The target was the ubiquitin-like protein NEDD8, and the binder was an antibody Fv with a heavy chain (HC) and a light chain (LC).

Target sequence: MLIKVKTLTGKEIEIDIEPTDKVDRIKERVEEKEGIPPQQQRLIFSGKQMNDDKTAADYKVQGGSVLHLVLALRGGDSILTPCV

Starting Fv, the first baseline: VH: EVQLLESGPGLVKPSQTLSLTCTVSGGSIIDDDYVWSWIRQHPGKGLEWIGYITYSGRANYNPSLKSRVAMSVDTSKNQFSLTLSSVTAADTAVYYCARMMRFLLLADIWGQGTLVTVSS VL: DIQMTQSPSSLSASVGDRVTIACRASQSIGLYLNWYQQKPGKAPKLLIYAADSLESGVPSRFSGSGSGTDFTLTISSVRPEDFATYFCQQFFTDSLTFGQGTKVDIK

Structure prediction before any mutation:
Amino acid sequence: MLIKVKTLTGKEIEIDIEPTDKVDRIKERVEEKEGIPPQQQRLIFSGKQMNDDKTAADYKVQGGSVLHLVLALRGGDSILTPCV
Amino acid sequence: EVQLLESGPGLVKPSQTLSLTCTVSGGSIIDDDYVWSWIRQHPGKGLEWIGYITYSGRANYNPSLKSRVAMSVDTSKNQFSLTLSSVTAADTAVYYCARMMRFLLLADIWGQGTLVTVSS
Amino acid sequence: DIQMTQSPSSLSASVGDRVTIACRASQSIGLYLNWYQQKPGKAPKLLIYAADSLESGVPSRFSGSGSGTDFTLTISSVRPEDFATYFCQQFFTDSLTFGQGTKVDIK
Repeated sequence: MLIKVKTLTGKEIEIDIEPTDKVDRIKERVEEKEGIPPQQQRLIFSGKQMNDDKTAADYKVQGGSVLHLVLALRGGDSILTPCV
Repeated sequence: EVQLLESGPGLVKPSQTLSLTCTVSGGSIIDDDYVWSWIRQHPGKGLEWIGYITYSGRANYNPSLKSRVAMSVDTSKNQFSLTLSSVTAADTAVYYCARMMRFLLLADIWGQGTLVTVSS
Repeated sequence: DIQMTQSPSSLSASVGDRVTIACRASQSIGLYLNWYQQKPGKAPKLLIYAADSLESGVPSRFSGSGSGTDFTLTISSVRPEDFATYFCQQFFTDSLTFGQGTKVDIK
């Protein structure tokens, strides 16, 4: 199924996933397109941060769903600096 | 279900220190996905963010209040607290504690609010 | 600090009206904007996050739009339970600020 991943700067990418895909696999697909390591990615759907060990189906992600990608800054990112 | 409840004195005299505690129930304050926040609302005015704190004790404060504000966490009691020093009538407000998502800084769970009146 | 200015400060509407509320940021903030609803005597409730995404359980008559400096909350057909005060909130910096609020009253 095709879903959209949207950044807070407004950039959108489209990725193809299965309902059984874990969130860590979804982050890998984002890396393939954007070059962003999964460890720097935070994916949000329906106001919830998605856990790596859960599946797309666990969050009820459907075709045409929009996931929000928030970037943790490189390893020095402070929780007190939420931008990017 | 996570719930937040504010506690503390409703009346504080000018120049004293306002102290409030938020008790978290139905979940753990020890959670990397969230920050724990205080937000106030002056009568007839909008919302003002005071600060947030992580369970490990890292805090960030509203610059306009930073010189008078301190926050702390007691993980053994599942609580976080606010102190505001040298209060004036301008500090009269409803004080809310809230849980905020760490990376979207949205408050998804709020306490019921507690009115603090600064009056002699 | 980033100032958030809402307009109008208040409005009156009849049930069934389309209501729009504007929020303007003093600098570009991308999609770093949340919207809250507050009913009298109650804590605020999250409606919209990241400018245009509905929180779970929020009716589809609510929508958000905009990016950069200009944002809009729309209620397509206002209902009696929608008479409340609405706040925007930016999170582009870690110095969070809210708009001053827009009160929506029954006409």

Complex structures and binding outcomes alike were computed, by modelling each interface and then scoring the model; nothing was measured. Residues are numbered sequentially along each chain shown, not by an antibody numbering scheme.

## LC Leu31 to Phe with LC Tyr49 to Asp

The first mutant carried two light-chain mutations, Leu31 to Phe in CDR-L1 and Tyr49 to Asp in the framework. Its predicted affinity fell sharply, and the baseline was kept. In the baseline, Leu31 packed against Lys6, Leu8 and Gly10 of NEDD8 and shared a backbone-to-backbone hydrogen bond with Leu8. The Tyr49 side chain hydrogen-bonded to the backbone of Ser46 and Gly47 and lay against both residues. Neither replacement was placed reliably in the model, so its new contacts cannot be read. Asp is smaller than Tyr and has no aromatic ring, which may have cost packing at that site, but the two mutations were not separated.

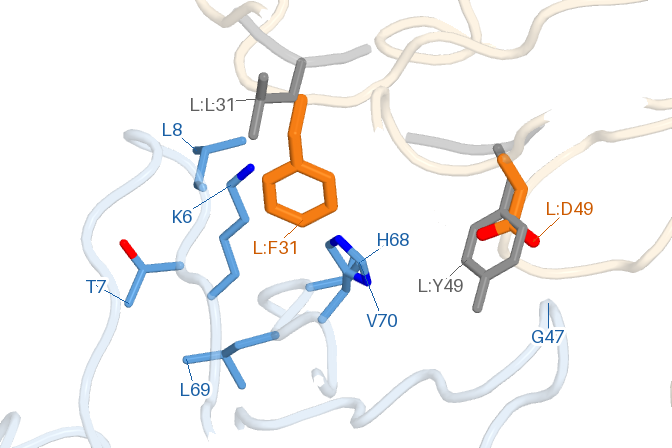
LC Leu31 to Phe and Tyr49 to Asp are shown near NEDD8 Lys6, Leu8 and Gly47, with the old side chains in gray, the new ones in orange and the target's residues in blue. Each close-up shows one of several predicted models, with close polar atoms joined by dashes; the text follows the consensus of the predictions, so the two can differ.

## HC Met101 to Gly with LC Leu31 to Ala

This mutant combined Met101 to Gly in CDR-H3 with Leu31 to Ala in CDR-L1. It was predicted to bind more weakly than the baseline, which stayed unchanged. HC Met101 had covered Ile44, Gly47, Lys48 and Gln49 of the target, while LC Leu31 had filled the area around Lys6, Leu8 and Gly10. The modelled positions of Gly101 and Ala31 were too uncertain to interpret. Both mutations removed hydrophobic bulk, and a loss of buried contact is a reasonable inference, though the share due to each chain is unknown.

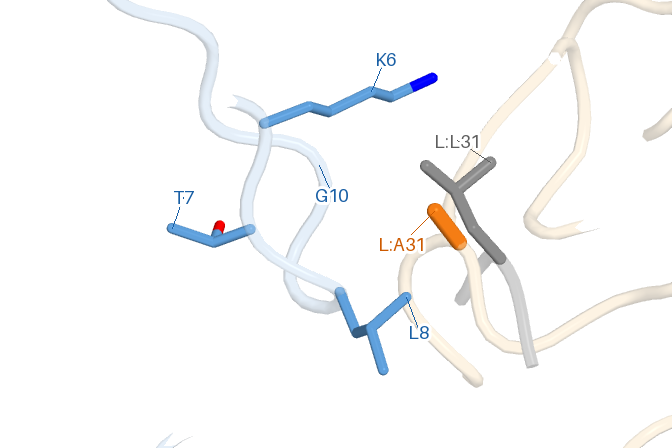
LC Leu31 to Ala is shown beside NEDD8 Lys6, Thr7, Leu8 and Gly10.

## HC Arg102 to Val with LC Tyr49 to Lys

Here Arg102 in CDR-H3 became Val, and the framework residue LC Tyr49 became Lys. In silico the mutant underperformed the baseline by a wide margin and was not carried forward. Arg102 had rested on Ile79 of NEDD8, and Tyr49 had held the Ser46-Gly47 loop through side-chain hydrogen bonds and packing. No dependable position was obtained for either new residue. Lys is flexible and lacks the flat aromatic surface of Tyr, so it may have been a poor substitute against this loop. The Val mutation could also have contributed.

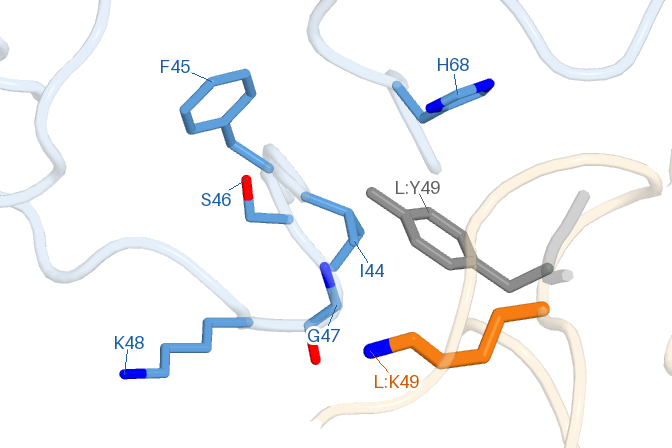
LC Tyr49 to Lys is shown facing NEDD8 Ser46, Gly47 and their neighbors.

## HC Met101 to Leu

A single mutation, Met101 to Leu in CDR-H3, was tested next. Predicted affinity was essentially unchanged, and the baseline kept Met101. The longer Met side chain had spread over Ile44, Gly47, Lys48 and Gln49, whereas Leu101 packed only against Ile44. Elsewhere, HC Arg58 came to lie against Asp77 of the target. Leu is also hydrophobic, so keeping the contact with Ile44 may have been enough to offset the smaller footprint.

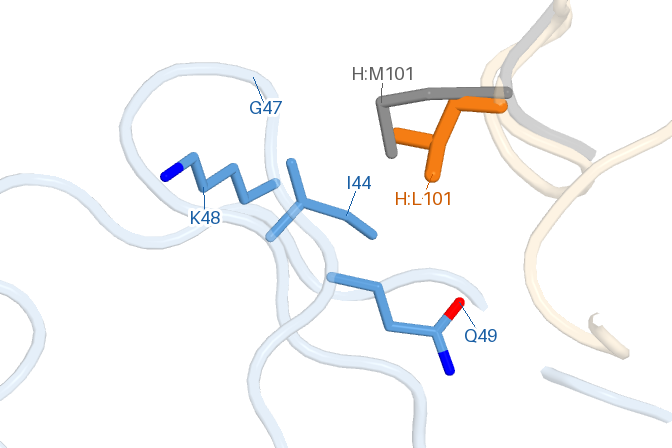
HC Met101 to Leu is shown over NEDD8 Ile44, Gly47, Lys48 and Gln49.

## HC Asp33 to Phe with LC Tyr49 to Gln

This mutant paired Asp33 to Phe in CDR-H1 with Tyr49 to Gln in the light-chain framework. It was predicted to bind far more weakly, so neither mutation was retained. Asp33 had only grazed Gln49 of NEDD8, while Tyr49 made the side-chain hydrogen bonds and packing at Ser46 and Gly47 already described. The model gave no trustworthy location for Phe33 or Gln49 of the binder. Gln is polar and can form hydrogen bonds, but it has no aromatic ring; losing that ring is one possible reason for the result, alongside any effect of the bulky Phe33.

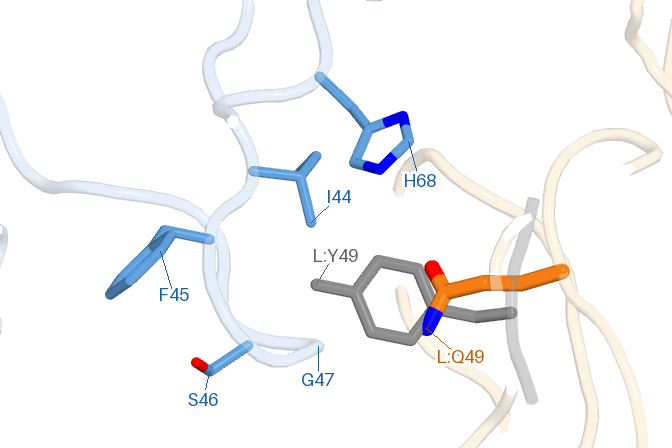
LC Tyr49 to Gln is shown near NEDD8 Ile44, Ser46, Gly47 and His68.

## HC Phe103 to Leu with LC Tyr32 to Arg

Two mutations were made together: Phe103 to Leu in CDR-H3 and Tyr32 to Arg in CDR-L1. The mutant outperformed the baseline in silico, and both mutations entered the new baseline. Phe103 had packed against Arg42, Gln49 and Val70 of the target; Leu103 kept all three and added Ile44. In the light chain, Arg32 still lay against Leu8, as Tyr32 had. The smaller hydrophobic Leu may have fitted this patch better, but the pair was not split, so the predicted gain belongs to the combination.

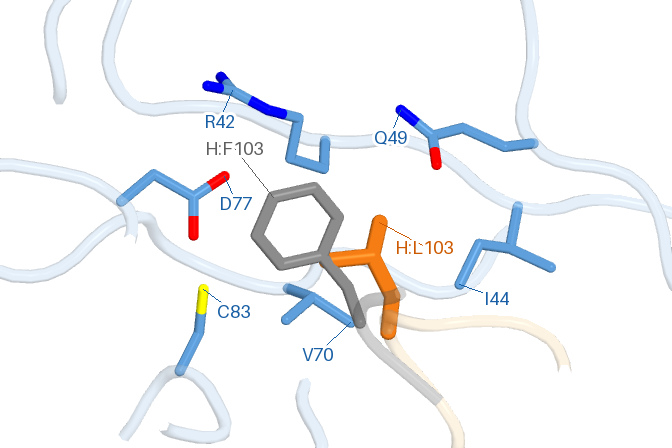
HC Phe103 to Leu is shown among NEDD8 Arg42, Ile44, Gln49 and Val70.

## LC Thr93 to Ile

In CDR-L3, Thr93 was changed to Ile. The predicted affinity barely moved, and Thr93 remained in the baseline. Neither side chain made a lasting contact with NEDD8. The added hydrophobic surface therefore had nothing on the target to cover, which would fit the neutral outcome.

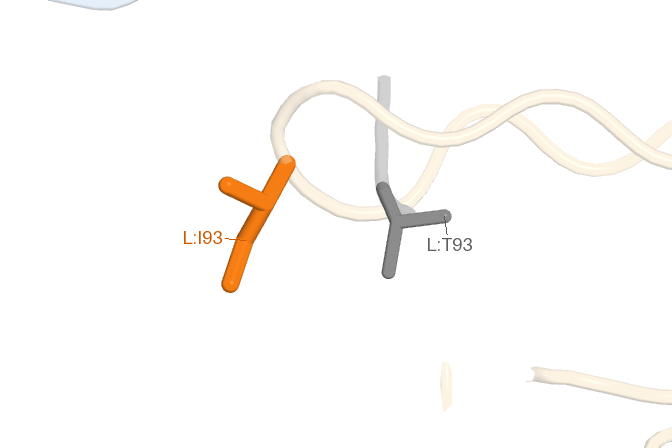
LC Thr93 to Ile is shown with no target residue close enough to be drawn.

## HC Arg102 to His with HC Leu103 to His

Two neighboring CDR-H3 residues, Arg102 and Leu103, were both mutated to His. The change was computed to be unfavorable, and the baseline was left as it was. Arg102 had come only lightly near Asp77 and Ile79 of the target, while His102 packed against Ile79. At the next position, Leu103 had covered Arg42, Ile44, Gln49 and Val70. His103 still packed against Arg42 and Val70 and formed a hydrogen bond with Gln49, but its contact with Ile44 disappeared. Replacing a hydrophobic side chain with a more polar one may have weakened this patch despite the new hydrogen bond.

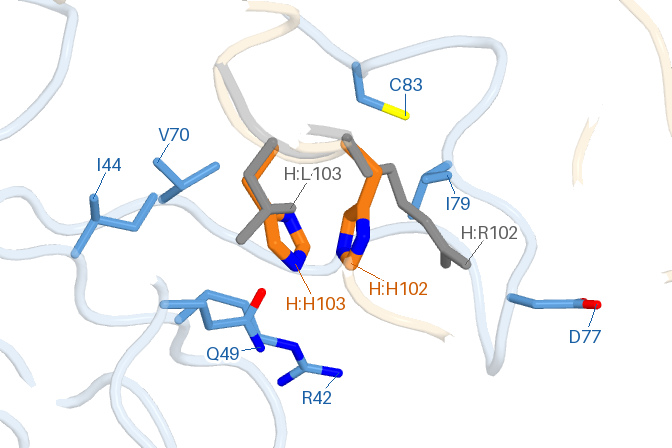
HC Arg102 to His and Leu103 to His are shown with NEDD8 Arg42, Ile44, Gln49, Val70 and Ile79.

## LC Thr93 to Tyr

Position 93 of the light chain was mutated again, this time from Thr to Tyr. The mutant was predicted to bind about as tightly as the baseline, which retained Thr93. Tyr93 reached just far enough to make slight contact with Ile79 and Thr81 of NEDD8, where Thr93 had made no steady contact. Elsewhere, HC Met101 regained packing against Gln49. The larger side chain thus found only marginal contact, which may be why its size brought no predicted benefit.

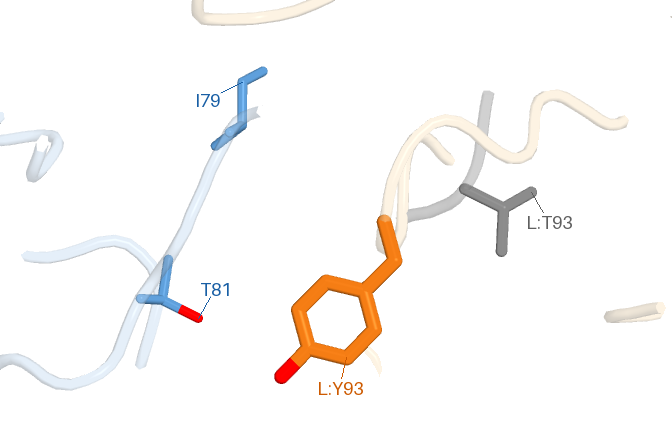
LC Thr93 to Tyr is shown near NEDD8 Ile79 and Thr81.

## HC Leu104 to Thr with LC Asp94 to Lys

This mutant joined Leu104 to Thr in CDR-H3 with Asp94 to Lys in CDR-L3. Its predicted affinity dropped steeply, and the baseline stood. Leu104 had packed against Leu8 and Ile44 of the target, whereas Asp94 had made only slight contact with Leu80 and Thr81. Neither new side chain could be located with confidence. Thr is smaller and more polar than Leu, so it may have covered the hydrophobic pair less well. The charge reversal at position 94 prevents a firm assignment.

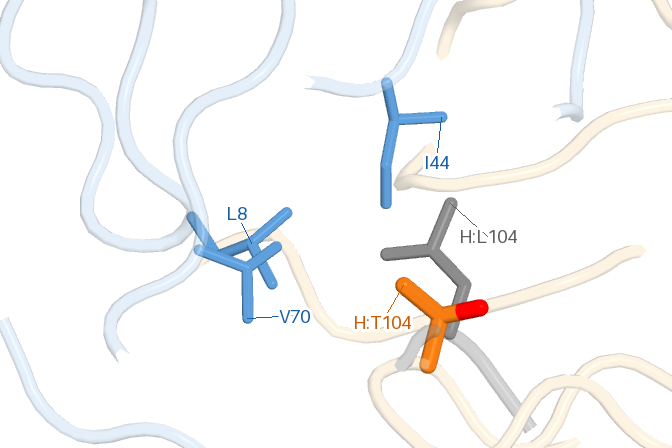
HC Leu104 to Thr is shown by NEDD8 Leu8, Ile44 and Val70.

## LC Arg32 to Ser with LC Ser53 to Arg

Arg32 in CDR-L1 became Ser, and Ser53 in CDR-L2 became Arg. The pair was computed to be strongly unfavorable, so Arg32 and Ser53 both stayed in the baseline. Arg32 had lain along Leu8 of NEDD8, and Ser53 had formed a hydrogen bond with His68. The poses of the new residues were too unsure to show what replaced those contacts. Ser32 was probably too short to cover Leu8 as Arg had, while Arg53 brought bulk and positive charge to a position previously held by a small residue. Either change, or both, could underlie the loss.

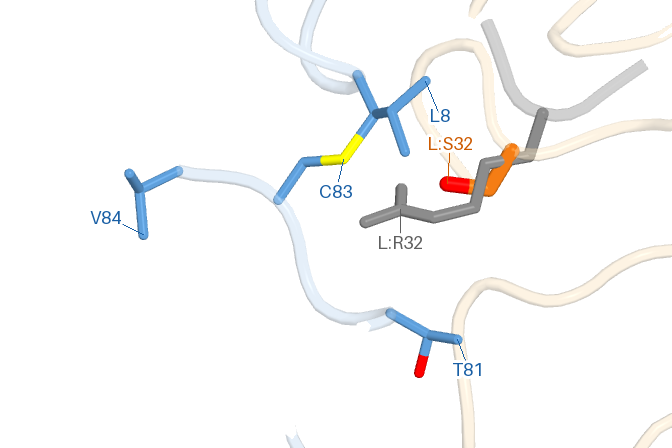
LC Arg32 to Ser is shown near NEDD8 Leu8, Thr81, Cys83 and Val84.

## HC Met101 to Leu with LC Gly30 to Gln

Met101 to Leu in CDR-H3 was tried again, now together with Gly30 to Gln in CDR-L1. The mutant was predicted to bind more tightly, and both mutations joined the baseline. Leu101 once more narrowed its packing to Ile44, giving up the Gly47 and Lys48 contacts made by Met101. Gln30 packed against Thr9 of the target, where Gly30 had only brushed Leu8. HC Asp33 also packed against Gln49, and HC Asp108 formed a salt bridge with Lys48, although HC Arg99 sat near the same lysine with like charge. Gln30 gave the light chain a side chain where it had none, a plausible source of benefit, but it was not tested alone.

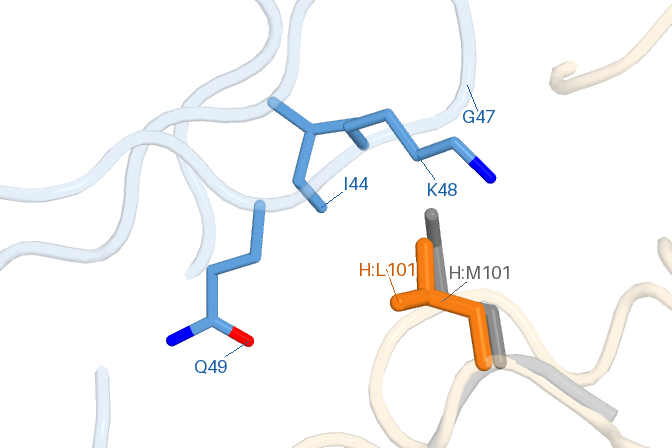
HC Met101 to Leu is shown over NEDD8 Ile44, Gly47, Lys48 and Gln49 in the later baseline.

## HC Thr54 to Asn with LC Asp94 to Thr

The next mutations were Thr54 to Asn in CDR-H2 and Asp94 to Thr in CDR-L3. Together they left predicted affinity roughly level, and the baseline did not change. Both Thr54 and Asn54 packed against Ile79 of NEDD8. Asp94 had no steady target contact, while Thr94 made slight contact with Leu80, Thr81 and Pro82. With the contact at Ile79 preserved and little added by the light chain, a neutral result was unsurprising.

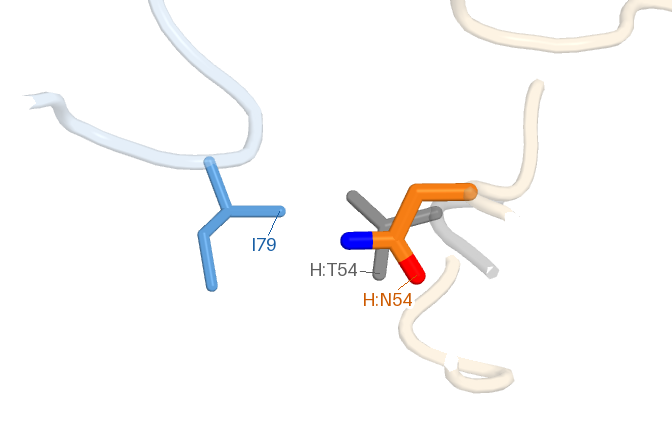
HC Thr54 to Asn is shown against NEDD8 Ile79.

## LC Glu55 to Gln

Glu55 in CDR-L2 was mutated alone to Gln. This mutant outperformed the baseline in silico, and Gln55 was carried forward. Both side chains made only slight contact with Ser46 and Gly47 of the target. The mutation removed a negative charge while nearly preserving size, yet the salt bridge between HC Asp108 and target Lys48 was lost from the model. The listed contacts do not explain the predicted improvement.

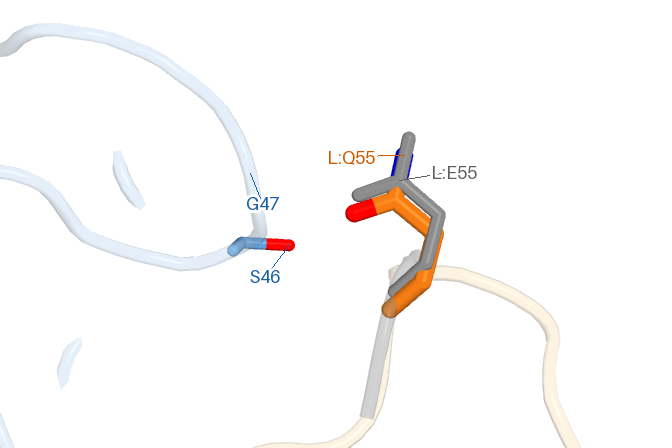
LC Glu55 to Gln is shown near NEDD8 Ser46 and Gly47.

## LC Ser53 to Gly

Ser53 in CDR-L2 was replaced by Gly, with no other mutation. Predicted affinity held steady, and Ser53 stayed in the baseline. In this baseline Ser53 touched His68 of the target only lightly, and so did Gly53. Around it, LC Tyr49 gained packing against Ile44 and His68, and LC Asp52 gained a hydrogen bond to His68, but HC Asp33 no longer packed against Gln49. Because the Ser53 side chain contributed little contact, its removal may have been easily tolerated.

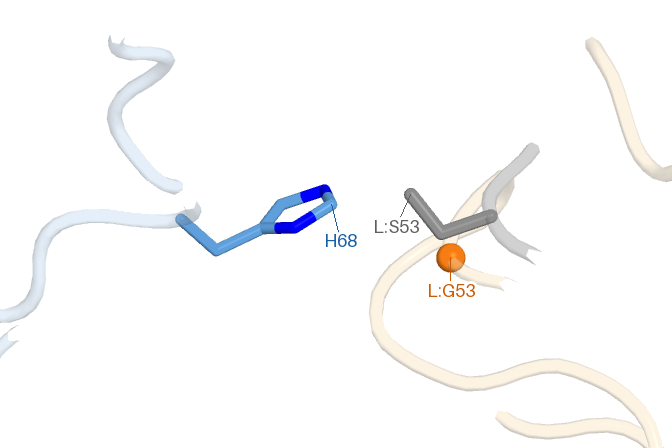
LC Ser53 to Gly is shown beside NEDD8 His68.

## HC Asp33 to Asn with HC Arg58 to Lys

Asp33 in CDR-H1 became Asn, and Arg58 in CDR-H2 became Lys. The double mutant was predicted to bind more weakly, so the baseline retained Asp33 and Arg58. Asn33 packed against Gln49 of NEDD8 just as Asp33 had. Arg58 had lightly approached Asp77 and Ser78, whereas Lys58 packed against Leu80. Moving the positive side chain away from acidic Asp77 might have been costly, but the loss of charge at position 33 could equally have mattered.

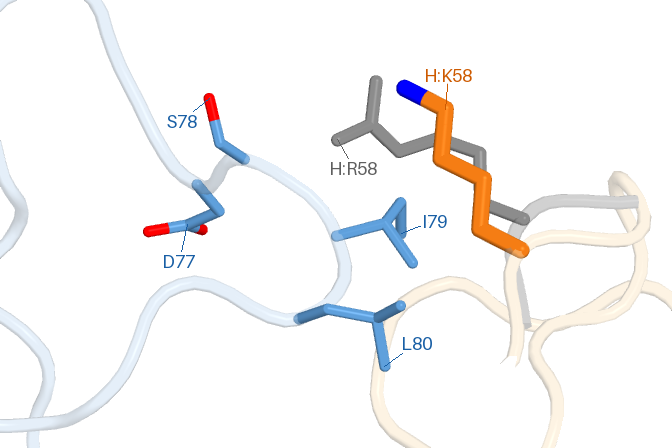
HC Arg58 to Lys is shown near NEDD8 Asp77, Ser78, Ile79 and Leu80.

## HC Tyr52 to Phe with HC Asn60 to His

Two CDR-H2 residues were changed, Tyr52 to Phe and Asn60 to His. The mutant matched the baseline in predicted affinity, and neither mutation was adopted. Tyr52 had made slight contact with Leu80 of the target, which Phe52 did not keep. Position 60 had no steady target contact with either Asn or His. So little of the modelled interface depended on these side chains that a neutral outcome fits.

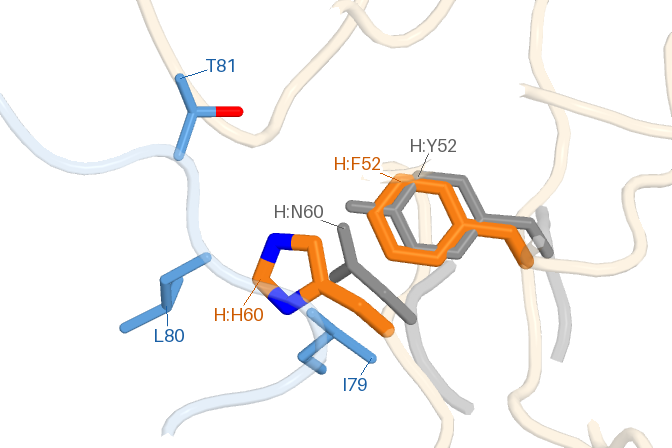
HC Tyr52 to Phe and Asn60 to His are shown in the region of NEDD8 Ile79, Leu80 and Thr81.

## HC Leu106 to Phe with LC Ser53 to Ala

This mutant combined Leu106 to Phe in CDR-H3 with Ser53 to Ala in CDR-L2. The combination was computed to be favorable, and both mutations were carried into the baseline. Leu106 had made no steady contact with NEDD8, whereas Phe106 packed against Gly47. Ala53 stayed in slight contact with His68, as Ser53 had. The larger aromatic side chain may have helped by reaching the target, but the Ala mutation was not tested separately.

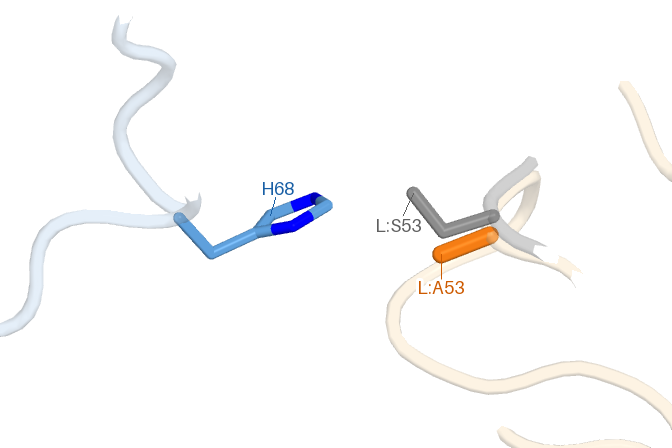
LC Ser53 to Ala is shown near NEDD8 His68.

## The best design and what NEDD8 favored

The last mutant was the overall best, with a predicted affinity far above that of the starting Fv.

Best Fv: VH: EVQLLESGPGLVKPSQTLSLTCTVSGGSIIDDDYVWSWIRQHPGKGLEWIGYITYSGRANYNPSLKSRVAMSVDTSKNQFSLTLSSVTAADTAVYYCARMLRLLLFADIWGQGTLVTVSS VL: DIQMTQSPSSLSASVGDRVTIACRASQSIQLRLNWYQQKPGKAPKLLIYAADALQSGVPSRFSGSGSGTDFTLTISSVRPEDFATYFCQQFFTDSLTFGQGTKVDIK

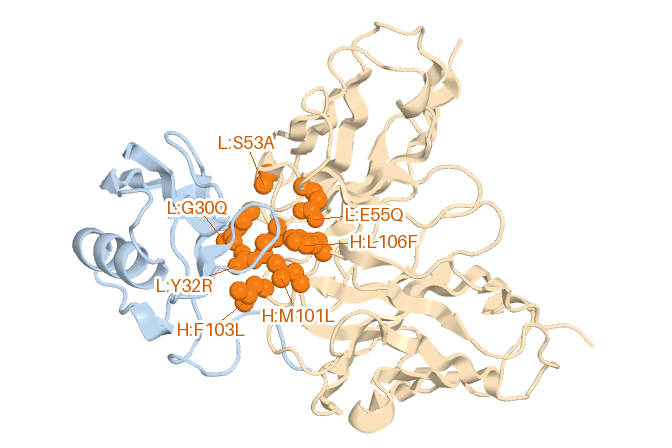
The whole complex is shown with NEDD8 in pale blue, the Fv in pale orange and the side chains that differ from the start as orange spheres.

The predictions favored a hydrophobic CDR-H3 against NEDD8. In the best design, HC Leu101, Leu103 and Leu104 converged on Ile44, with Leu103 also covering Arg42 and Val70 and Leu104 also covering Leu8. Mutants with Gly101, His103 or Thr104 were all predicted to be weaker, though each carried a second mutation. Phe106 added contact at Gly47 within a favorable pair. Arg102 packed against Ile79, and both pairs that replaced it scored worse.

On the light chain, Tyr49 was the clearest position to preserve. Its side chain combined hydrogen bonds to the backbone of Ser46 and Gly47 with aromatic packing, and Asp, Lys and Gln each appeared in mutants with sharply lower predicted affinity, always beside a different partner. Leu31 is also best kept: it covered Lys6, Leu8 and Gly10, and the pairs containing Phe or Ala were unfavorable. Position 32 favored a side chain long enough to cover Leu8, such as Arg, over Ser. Gln30 reached Thr9, and Asp52 offered a negative charge to Lys6, though Asp52 itself was never varied.

At LC position 53, small residues were tolerated, while Arg occurred in a strongly unfavorable pair. Gln at position 55 was favored for reasons the contacts did not reveal. LC position 93 made little difference, and the changes tried at HC positions 52 and 60 were neutral together. The predictions therefore favor keeping the hydrophobic CDR-H3 patch and LC Tyr49, and avoiding small or polar replacements there.